A minibinder against N-(5'-phosphoribosyl)anthranilate isomerase

The binder covers a patch of strands, loops and adjoining helices where aspartates and arginines lie among a few nonpolar side chains. This surface belongs to N-(5'-phosphoribosyl)anthranilate isomerase from Alphaproteobacteria, an enzyme of tryptophan biosynthesis. All structures and binding outcomes here are computed, and none has been measured experimentally.

Target sequence: MTTEVKICGINSAEAMQSTLDAGADYVGLVFFERSPRNVDLAMARTLADMARDRLQVIALVVDADDALLEAIAREVAPHLIQLHGKETPKRANDVRRQFGIPVMKAVSVAGPDDVRGALAYDGFVDRLLFDAKPRADEPGALPGGNGVAFDWEALAAVERDANDLLADCILAGGLTPENVAEAVRLTGVRAVDVSSGVESSPGVKDAERIRRFISAAKTANQTP

Starting binder, 64 residues: MWEELFERKSVEELRRFFERQFGFLMRRFMRRRGVNPDDDEQFLEAAREFARENEDLVENPLAR

Modelled complex:
Amino acid sequence: MTTEVKICGINSAEAMQSTLDAGADYVGLVFFERSPRNVDLAMARTLADMARDRLQVIALVVDADDALLEAIAREVAPHLIQLHGKETPKRANDVRRQFGIPVMKAVSVAGPDDVRGALAYDGFVDRLLFDAKPRADEPGALPGGNGVAFDWEALAAVERDANDLLADCILAGGLTPENVAEAVRLTGVRAVDVSSGVESSPGVKDAERIRRFISAAKTANQTP
Amino acid sequence: MWEELFERKSVEELRRFFERQFGFLMRRFMRRRGVNPDDDEQFLEAAREFARENEDLVENPLAR
Repeated sequence: MTTEVKICGINSAEAMQSTLDAGADYVGLVFFERSPRNVDLAMARTLADMARDRLQVIALVVDADDALLEAIAREVAPHLIQLHGKETPKRANDVRRQFGIPVMKAVSVAGPDDVRGALAYDGFVDRLLFDAKPRADEPGALPGGNGVAFDWEALAAVERDANDLLADCILAGGLTPENVAEAVRLTGVRAVDVSSGVESSPGVKDAERIRRFISAAKTANQTP
Repeated sequence: MWEELFERKSVEELRRFFERQFGFLMRRFMRRRGVNPDDDEQFLEAAREFARENEDLVENPLAR
């Protein structure tokens, strides 16, 4: 009915509590050492315990080996593993089967062919997240809230309701409280993801922006 | 244990459990089968079938 919202890059108890209070549907915990949003296993376990029975925890990794994935599965027990690197369909399916945790694959999107091409994962993953990459500035392109154009039209151009993997996709990339309602209306997605668009600085979540983002996403299709 | 869950929980508690634990997976499962999720009997039948077909997800100790 309403659009689902994932808040990614939660790395503190304060940010987790704000996210819970605002009514998010998912939180993302990042396991990638080069990210300002990276969490260690102890912090991730604490954050996952806070979320228990309230929303789904998604562990985001980038080309992780089995040792890291095993530790995440054991210590965090996420509801989903998000593969945000160059993981192949075979690798994604191996992770899903080996750890018994549903898998979501993030796919970079610049055009409709990228959306259709993501069907290479059909049968190998449980969900897709489309990371709408910023494009070179073009006249008439829709800005992403900070003047960067995004190609949400790539997702809008592809009929998705006939294929479950596409119908359940998550739209990500450059979303903000200011642009998410338009993104939802244009694309018809049922779920959105945000990270930097609700931060005051890299890796530091802003509670008011989280609240505004969730409100804007969940009311996007409501008649004024 | 699944049997205890279905015996001890109301339909509304089961709806919340399946939504929290499986989310879109349960919704997709019901959609593929034409299940009306607001019909208690249809929901309960689908939930039992989901649990049996997704035993690895349900019985995985790391998934709680």

Each variant is made from the template, meaning the best binder so far.

The first variant is Arg28→His/Leu62→Phe. Binder Arg28 hydrogen-bonds to the backbone of target Asp126, lies against Asp164 and forms a salt bridge with Asp168, while binder Leu62 grazes target Ala77. Predicted binding is far weaker, and the binder cannot be placed reliably. Histidine, shorter and mostly neutral, probably cannot span those aspartates, although the phenylalanine may share the blame.

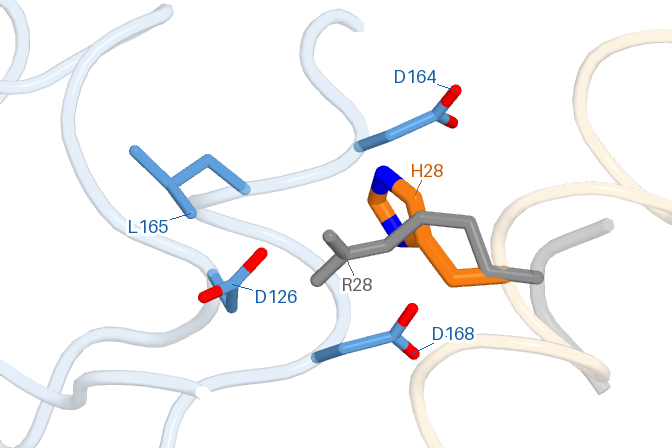
Arg28→His, with the old side chain gray, the new one orange, and target Asp126, Asp164 and Asp168 blue. Each close-up shows one of several predicted models, with close polar atoms joined by dashes; a bond that most other predictions lack is treated as absent in the text.

In Glu19→Thr/Phe24→Arg, the original glutamate sits near the like charge of target Glu4, and the phenylalanine rests on target Leu80, Asp126, Arg127 and Asp168. The pair is computed to be strongly unfavorable. No dependable complex emerges. Replacing a packed ring with a positive charge beside target Arg127 plausibly outweighs any relief of repulsion.

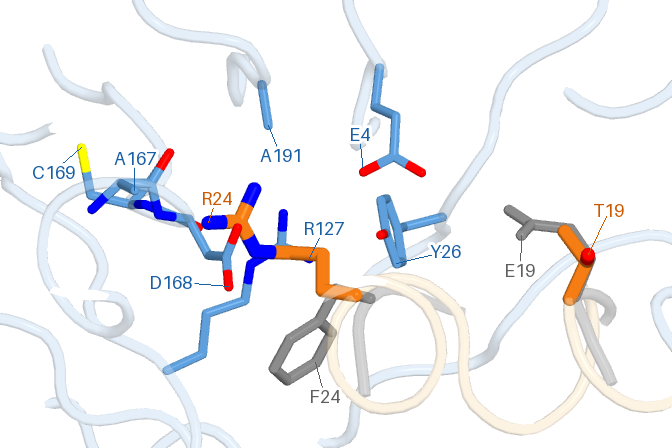
Phe24→Arg/Glu19→Thr overlaid on the template's pose, near target Glu4, Arg127 and Asp168.

Arg28→Asn/Arg64→Asn replaces the arginine among the target's aspartates and the terminal one near target Arg52. Predicted binding is much weaker, with no settled pose. Asparagine can donate hydrogen bonds but lacks arginine's reach and charge, which again suggests a loss at binder position 28.

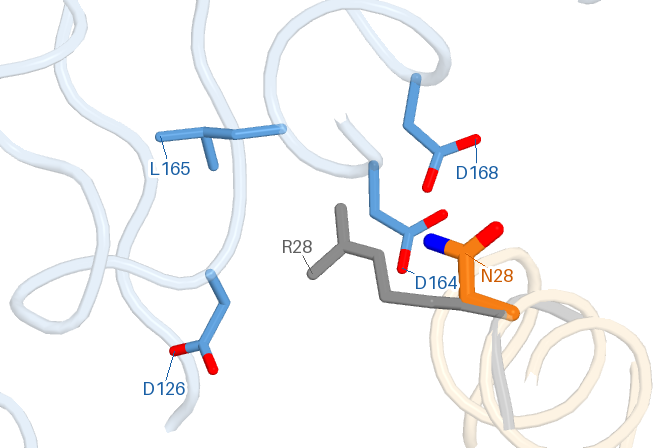
Arg28→Asn overlaid on the template's pose, with target Asp126, Asp164 and Asp168.

Next comes Gln21→Lys/Leu25→Gly. The glutamine brushes target Gln56 and His79, and the leucine sits against target Pro102 and Asp126. This variant is computed to be highly unfavorable, and its placement is uncertain. Glycine removes nonpolar surface and tends to loosen helices, making it the likelier cause.

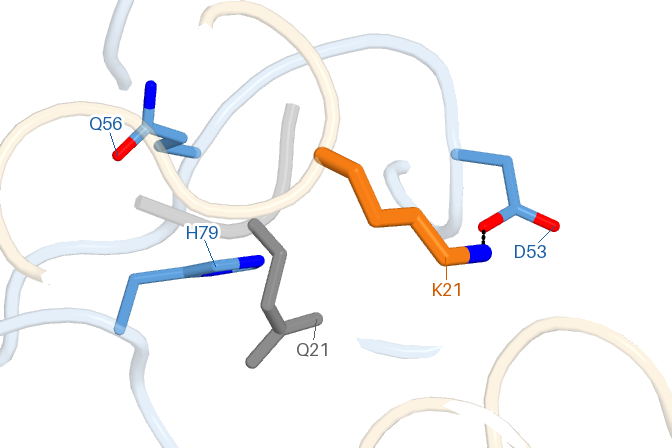
Gln21→Lys beside target Asp53, Gln56 and His79.

Arg27→Thr/Arg32→Met changes residues that form salt bridges with target Glu4 and Asp164, respectively. Predicted binding is weaker. The new contacts cannot be read with confidence, but neither replacement is charged, so lost ion pairing is a reasonable explanation.

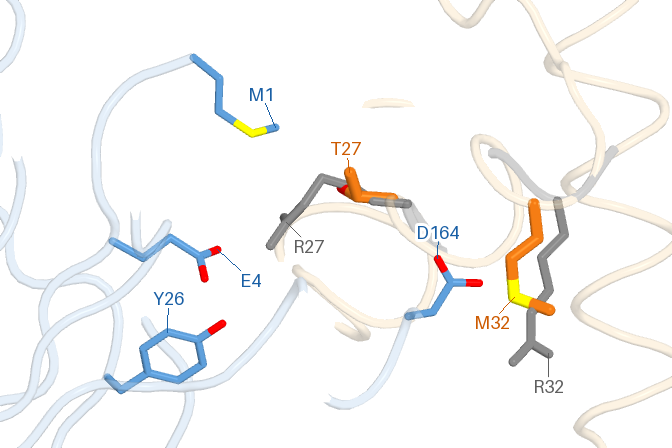
Arg32→Met/Arg27→Thr with target Glu4, Tyr26 and Asp164.

Glu41→Arg/Asp56→Arg reverses two charges, at a glutamate with no persistent target contact and an aspartate that just reaches target Gly100. The combination is computed to be favorable and becomes the template. Binder Arg56 now lies against target Gly100 and hydrogen-bonds to the backbone of target Arg97, while binder Arg41 finds no steady partner. Either the new contacts or the more positive overall charge could help on this acidic patch.

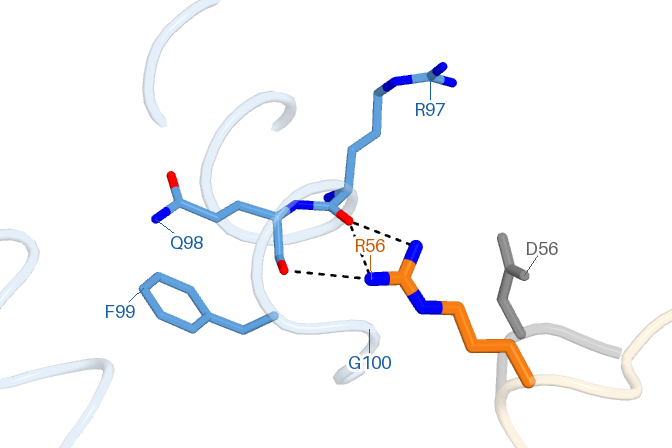
Asp56→Arg beside target Arg97 and Gly100.

Arg28→His/Arg32→Met combines substitutions at two arginines that lean on target Asp164, the first also pairing with target Asp168. Predicted binding is far weaker, and no reliable pose results. Histidine has now fared badly alongside different substitutions, strengthening the case for binder Arg28.

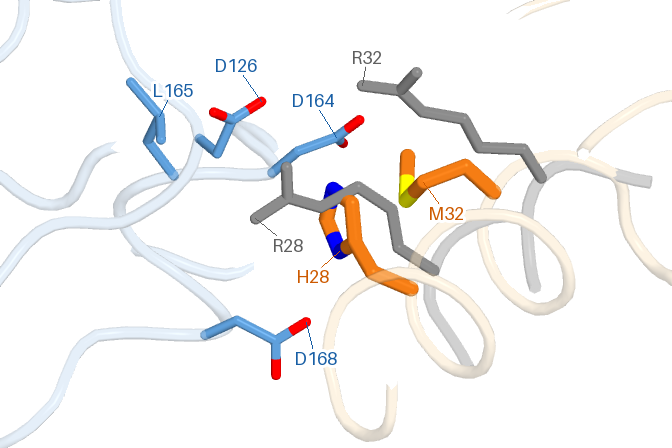
Arg28→His/Arg32→Met with target Asp126, Asp164 and Asp168.

Glu19→Asp/Phe24→Met/Arg31→Lys/Arg32→Val alters the acid near target Glu4, the ring on target Leu80, and arginines that between them pair with target Asp164 and Asp168. The set is computed to be very unfavorable. The binder has no well-defined position, and several modest losses of shape and charge may be adding up.

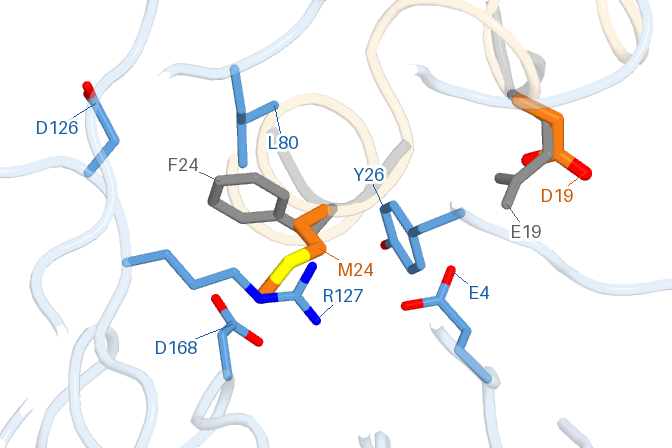
Phe24→Met/Glu19→Asp overlaid on the template's pose, near target Glu4, Leu80 and Arg127.

In Arg31→Tyr/Leu62→Tyr, the arginine starts out bridging target Asp164 and Asp168, and the leucine touches target Arg52. Here predicted binding is weaker. Binder Tyr31 makes no lasting contact, whereas binder Tyr62 hydrogen-bonds to target Glu70 and lies along Ala73 and Arg74. These additions apparently do not repay the lost salt bridges.

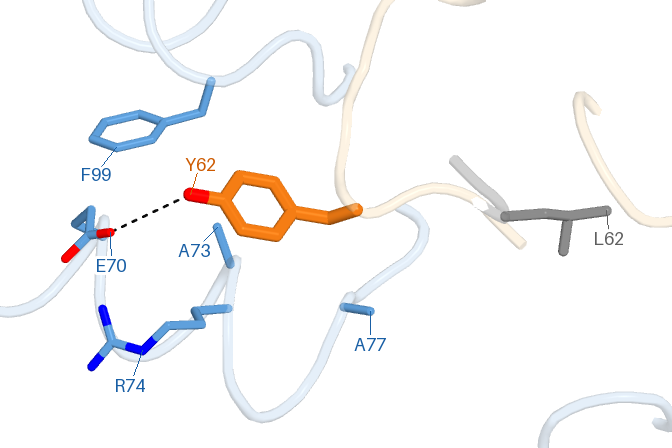
Leu62→Tyr, with the template overlaid on the new pose, beside target Glu70, Ala73 and Arg74.

Arg20→Tyr/Arg27→Pro/Arg31→Lys/Leu57→Gly ranges across the interface. Binder Arg20 hydrogen-bonds to the backbone of target Asp53, the other arginines pair with target Glu4, Asp164 and Asp168, and the leucine covers target Pro102. The result is computed to be strongly unfavorable, with no trustworthy pose. Proline and glycine within helices could disturb the fold as well as remove contacts.

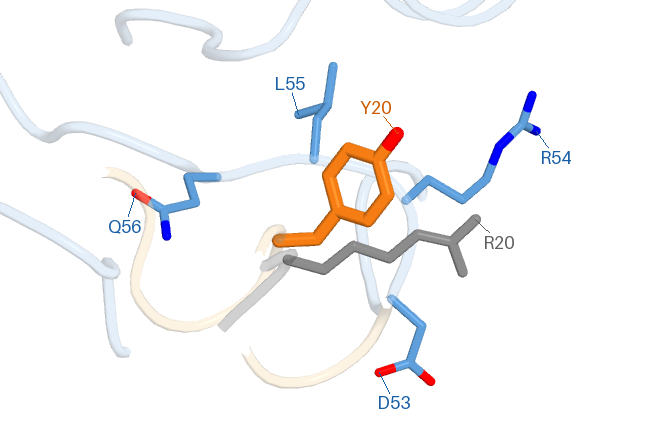
Arg20→Tyr overlaid on the template's pose, with target Asp53, Arg54 and Gln56.

Arg20→Met/Arg27→Ile puts nonpolar side chains where one arginine meets target Asp53 and Arg54 and the other meets target Met1 and Glu4. Much weaker binding is predicted, and the complex is poorly defined. These sites seem to need polar interactions that hydrophobic bulk cannot supply, though their contributions are not separated.

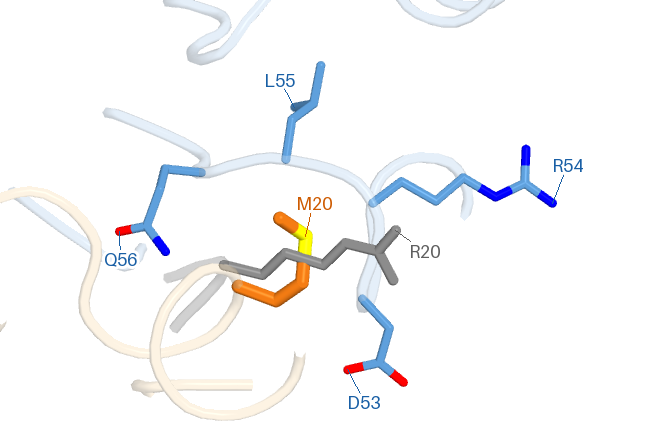
Arg20→Met beside target Asp53, Arg54 and Gln56.

Gln21→Tyr/Phe29→His/Arg56→Asp/Pro61→Val follows. The glutamine's backbone hydrogen-bonds to target Gln56 and the arginine engages target Arg97 and Gly100, while the phenylalanine and proline have no steady partners. Predicted binding is stronger, and all four substitutions carry forward. Binder Asp56 forms a salt bridge with target Arg96, which also gains a hydrogen bond with binder Asn54. The tyrosine only skims the target, and the histidine and valine make no regular contact. Since the starting binder also had Asp56, context probably matters: removing the proline may let that helix settle differently.

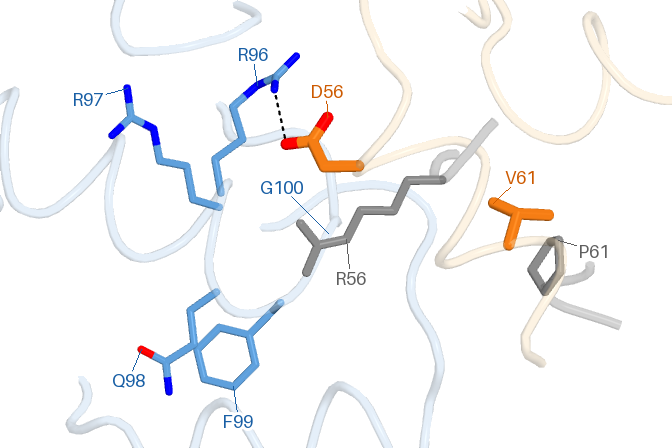
Arg56→Asp/Pro61→Val with target Arg96, Arg97 and Gly100.

Tyr21→Gln/Leu57→Ile reverts the tyrosine near target Gln56 and His79 and reshapes a leucine lying on target Arg96, Gly100, Ile101 and Pro102. This is computed to be favorable and gives the next template. Binder Ile57 retains target Arg96 and Pro102, binder Gln21 touches only lightly, and binder Arg20 trades its salt bridge with target Asp53 for a hydrogen bond to that residue's backbone. The contacts do not clearly explain the gain.

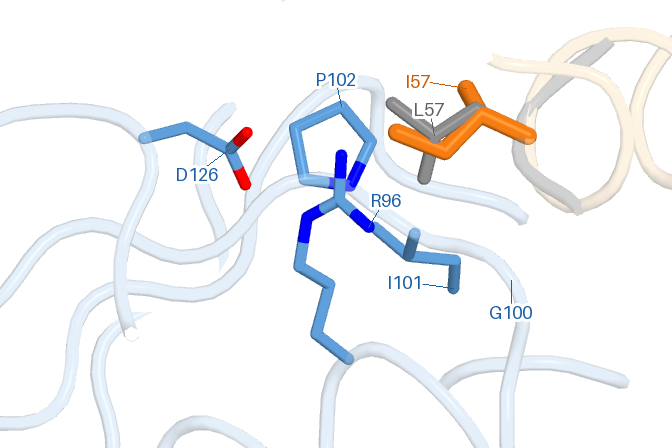
Leu57→Ile with target Arg96, Gly100, Ile101 and Pro102.

In Arg28→Lys/Asn60→Trp, the arginine engages target Asp126, Asp164 and Asp168, and the asparagine hydrogen-bonds to the backbone of target Gly100. Predicted binding is far weaker, leaving no credible pose. Lysine keeps the charge, so arginine's forked hydrogen-bonding group may be what counts, but the bulky tryptophan could also be responsible.

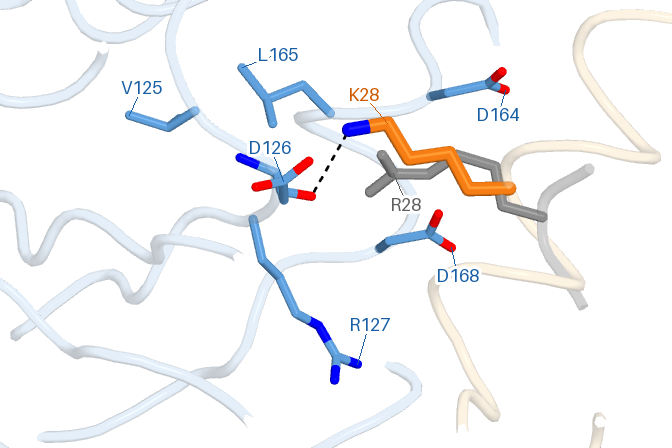
Arg28→Lys with target Asp126, Asp164 and Asp168.

Asp56→Thr/Val61→Ile replaces the aspartate paired with target Arg96 and enlarges a valine that has no consistent contact. Stronger binding is predicted, and both are kept. The threonine grazes target Gly100 and the isoleucine target His79, while binder Gln21 gains hydrogen bonds to target Asp53 and His79. The salt bridge appears dispensable, and the benefit may come from a small shift in how the binder sits.

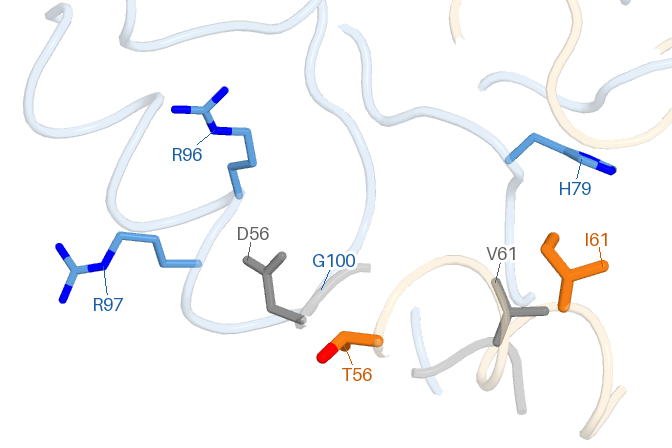
Asp56→Thr/Val61→Ile with target His79, Arg96 and Gly100.

Phe22→Tyr/Arg64→Lys changes a ring in light contact with target Gln56 and an arginine resting on target Ala77. The pair is computed to be strongly unfavorable. The tyrosine still brushes target Gln56, the lysine only just reaches target Arg52 and Ala77, and binder Asn60 loses its hydrogen bond to target Gly100. Such small changes hardly account for so large an effect.

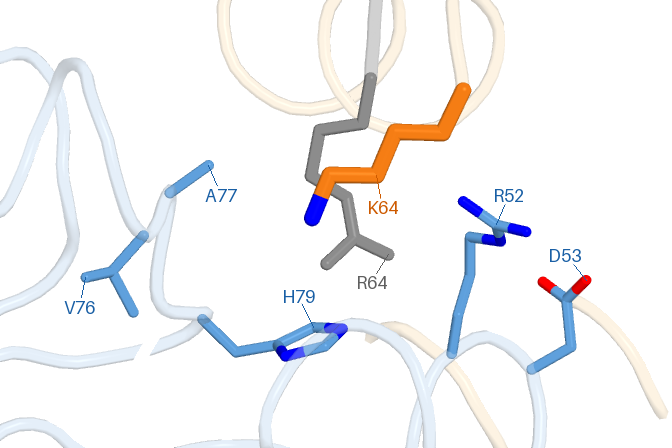
Arg64→Lys beside target Arg52 and Ala77.

The best design overall is the template carrying Phe29→His/Glu41→Arg/Asp56→Thr/Leu57→Ile/Pro61→Ile relative to the start. Its predicted binding is far stronger than the starting binder's, and its interface is modelled with confidence.

Final sequence: MWEELFERKSVEELRRFFERQFGFLMRRHMRRRGVNPDDDRQFLEAAREFARENETIVENILAR

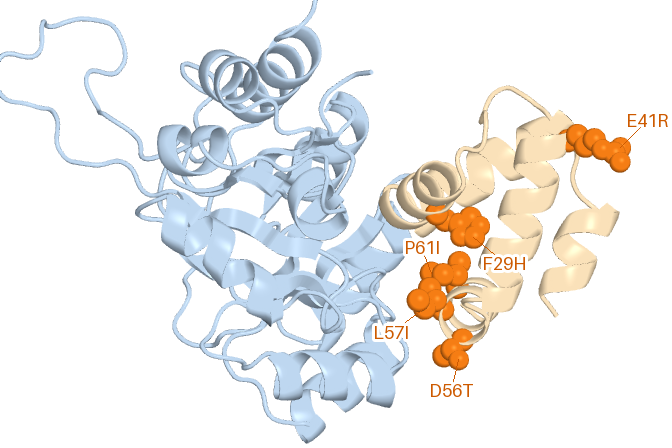
The final complex, with the target pale blue, the binder pale orange and side chains that differ from the start as orange spheres.

The predictions favor a binder helix that presents arginines at 28, 31 and 32 to target Asp164 and Asp168, and at 27 to target Glu4. Beside these, they favor an aromatic ring at binder position 24 against target Leu80 and Arg127, and aliphatic side chains at binder positions 25 and 57 over target Pro102. Hydrogen bonds complete the modelled interface: binder Arg20 to the backbone of target Asp53, binder Gln21 to target Asp53 and His79, and binder Asn60 to the backbone of target Gly100.

Variants that shorten or neutralize the central arginines, replace binder Phe24, or put glycine or proline into the contacting helices all have weaker predicted binding, and even lysine should not be assumed to stand in for arginine. Every computed gain leaves the central arginines and Phe24 intact and includes a change at binder position 56, 57 or 61, which makes that helix the most promising place to vary. Because the substitutions always come in groups, the preference at any single position remains an inference.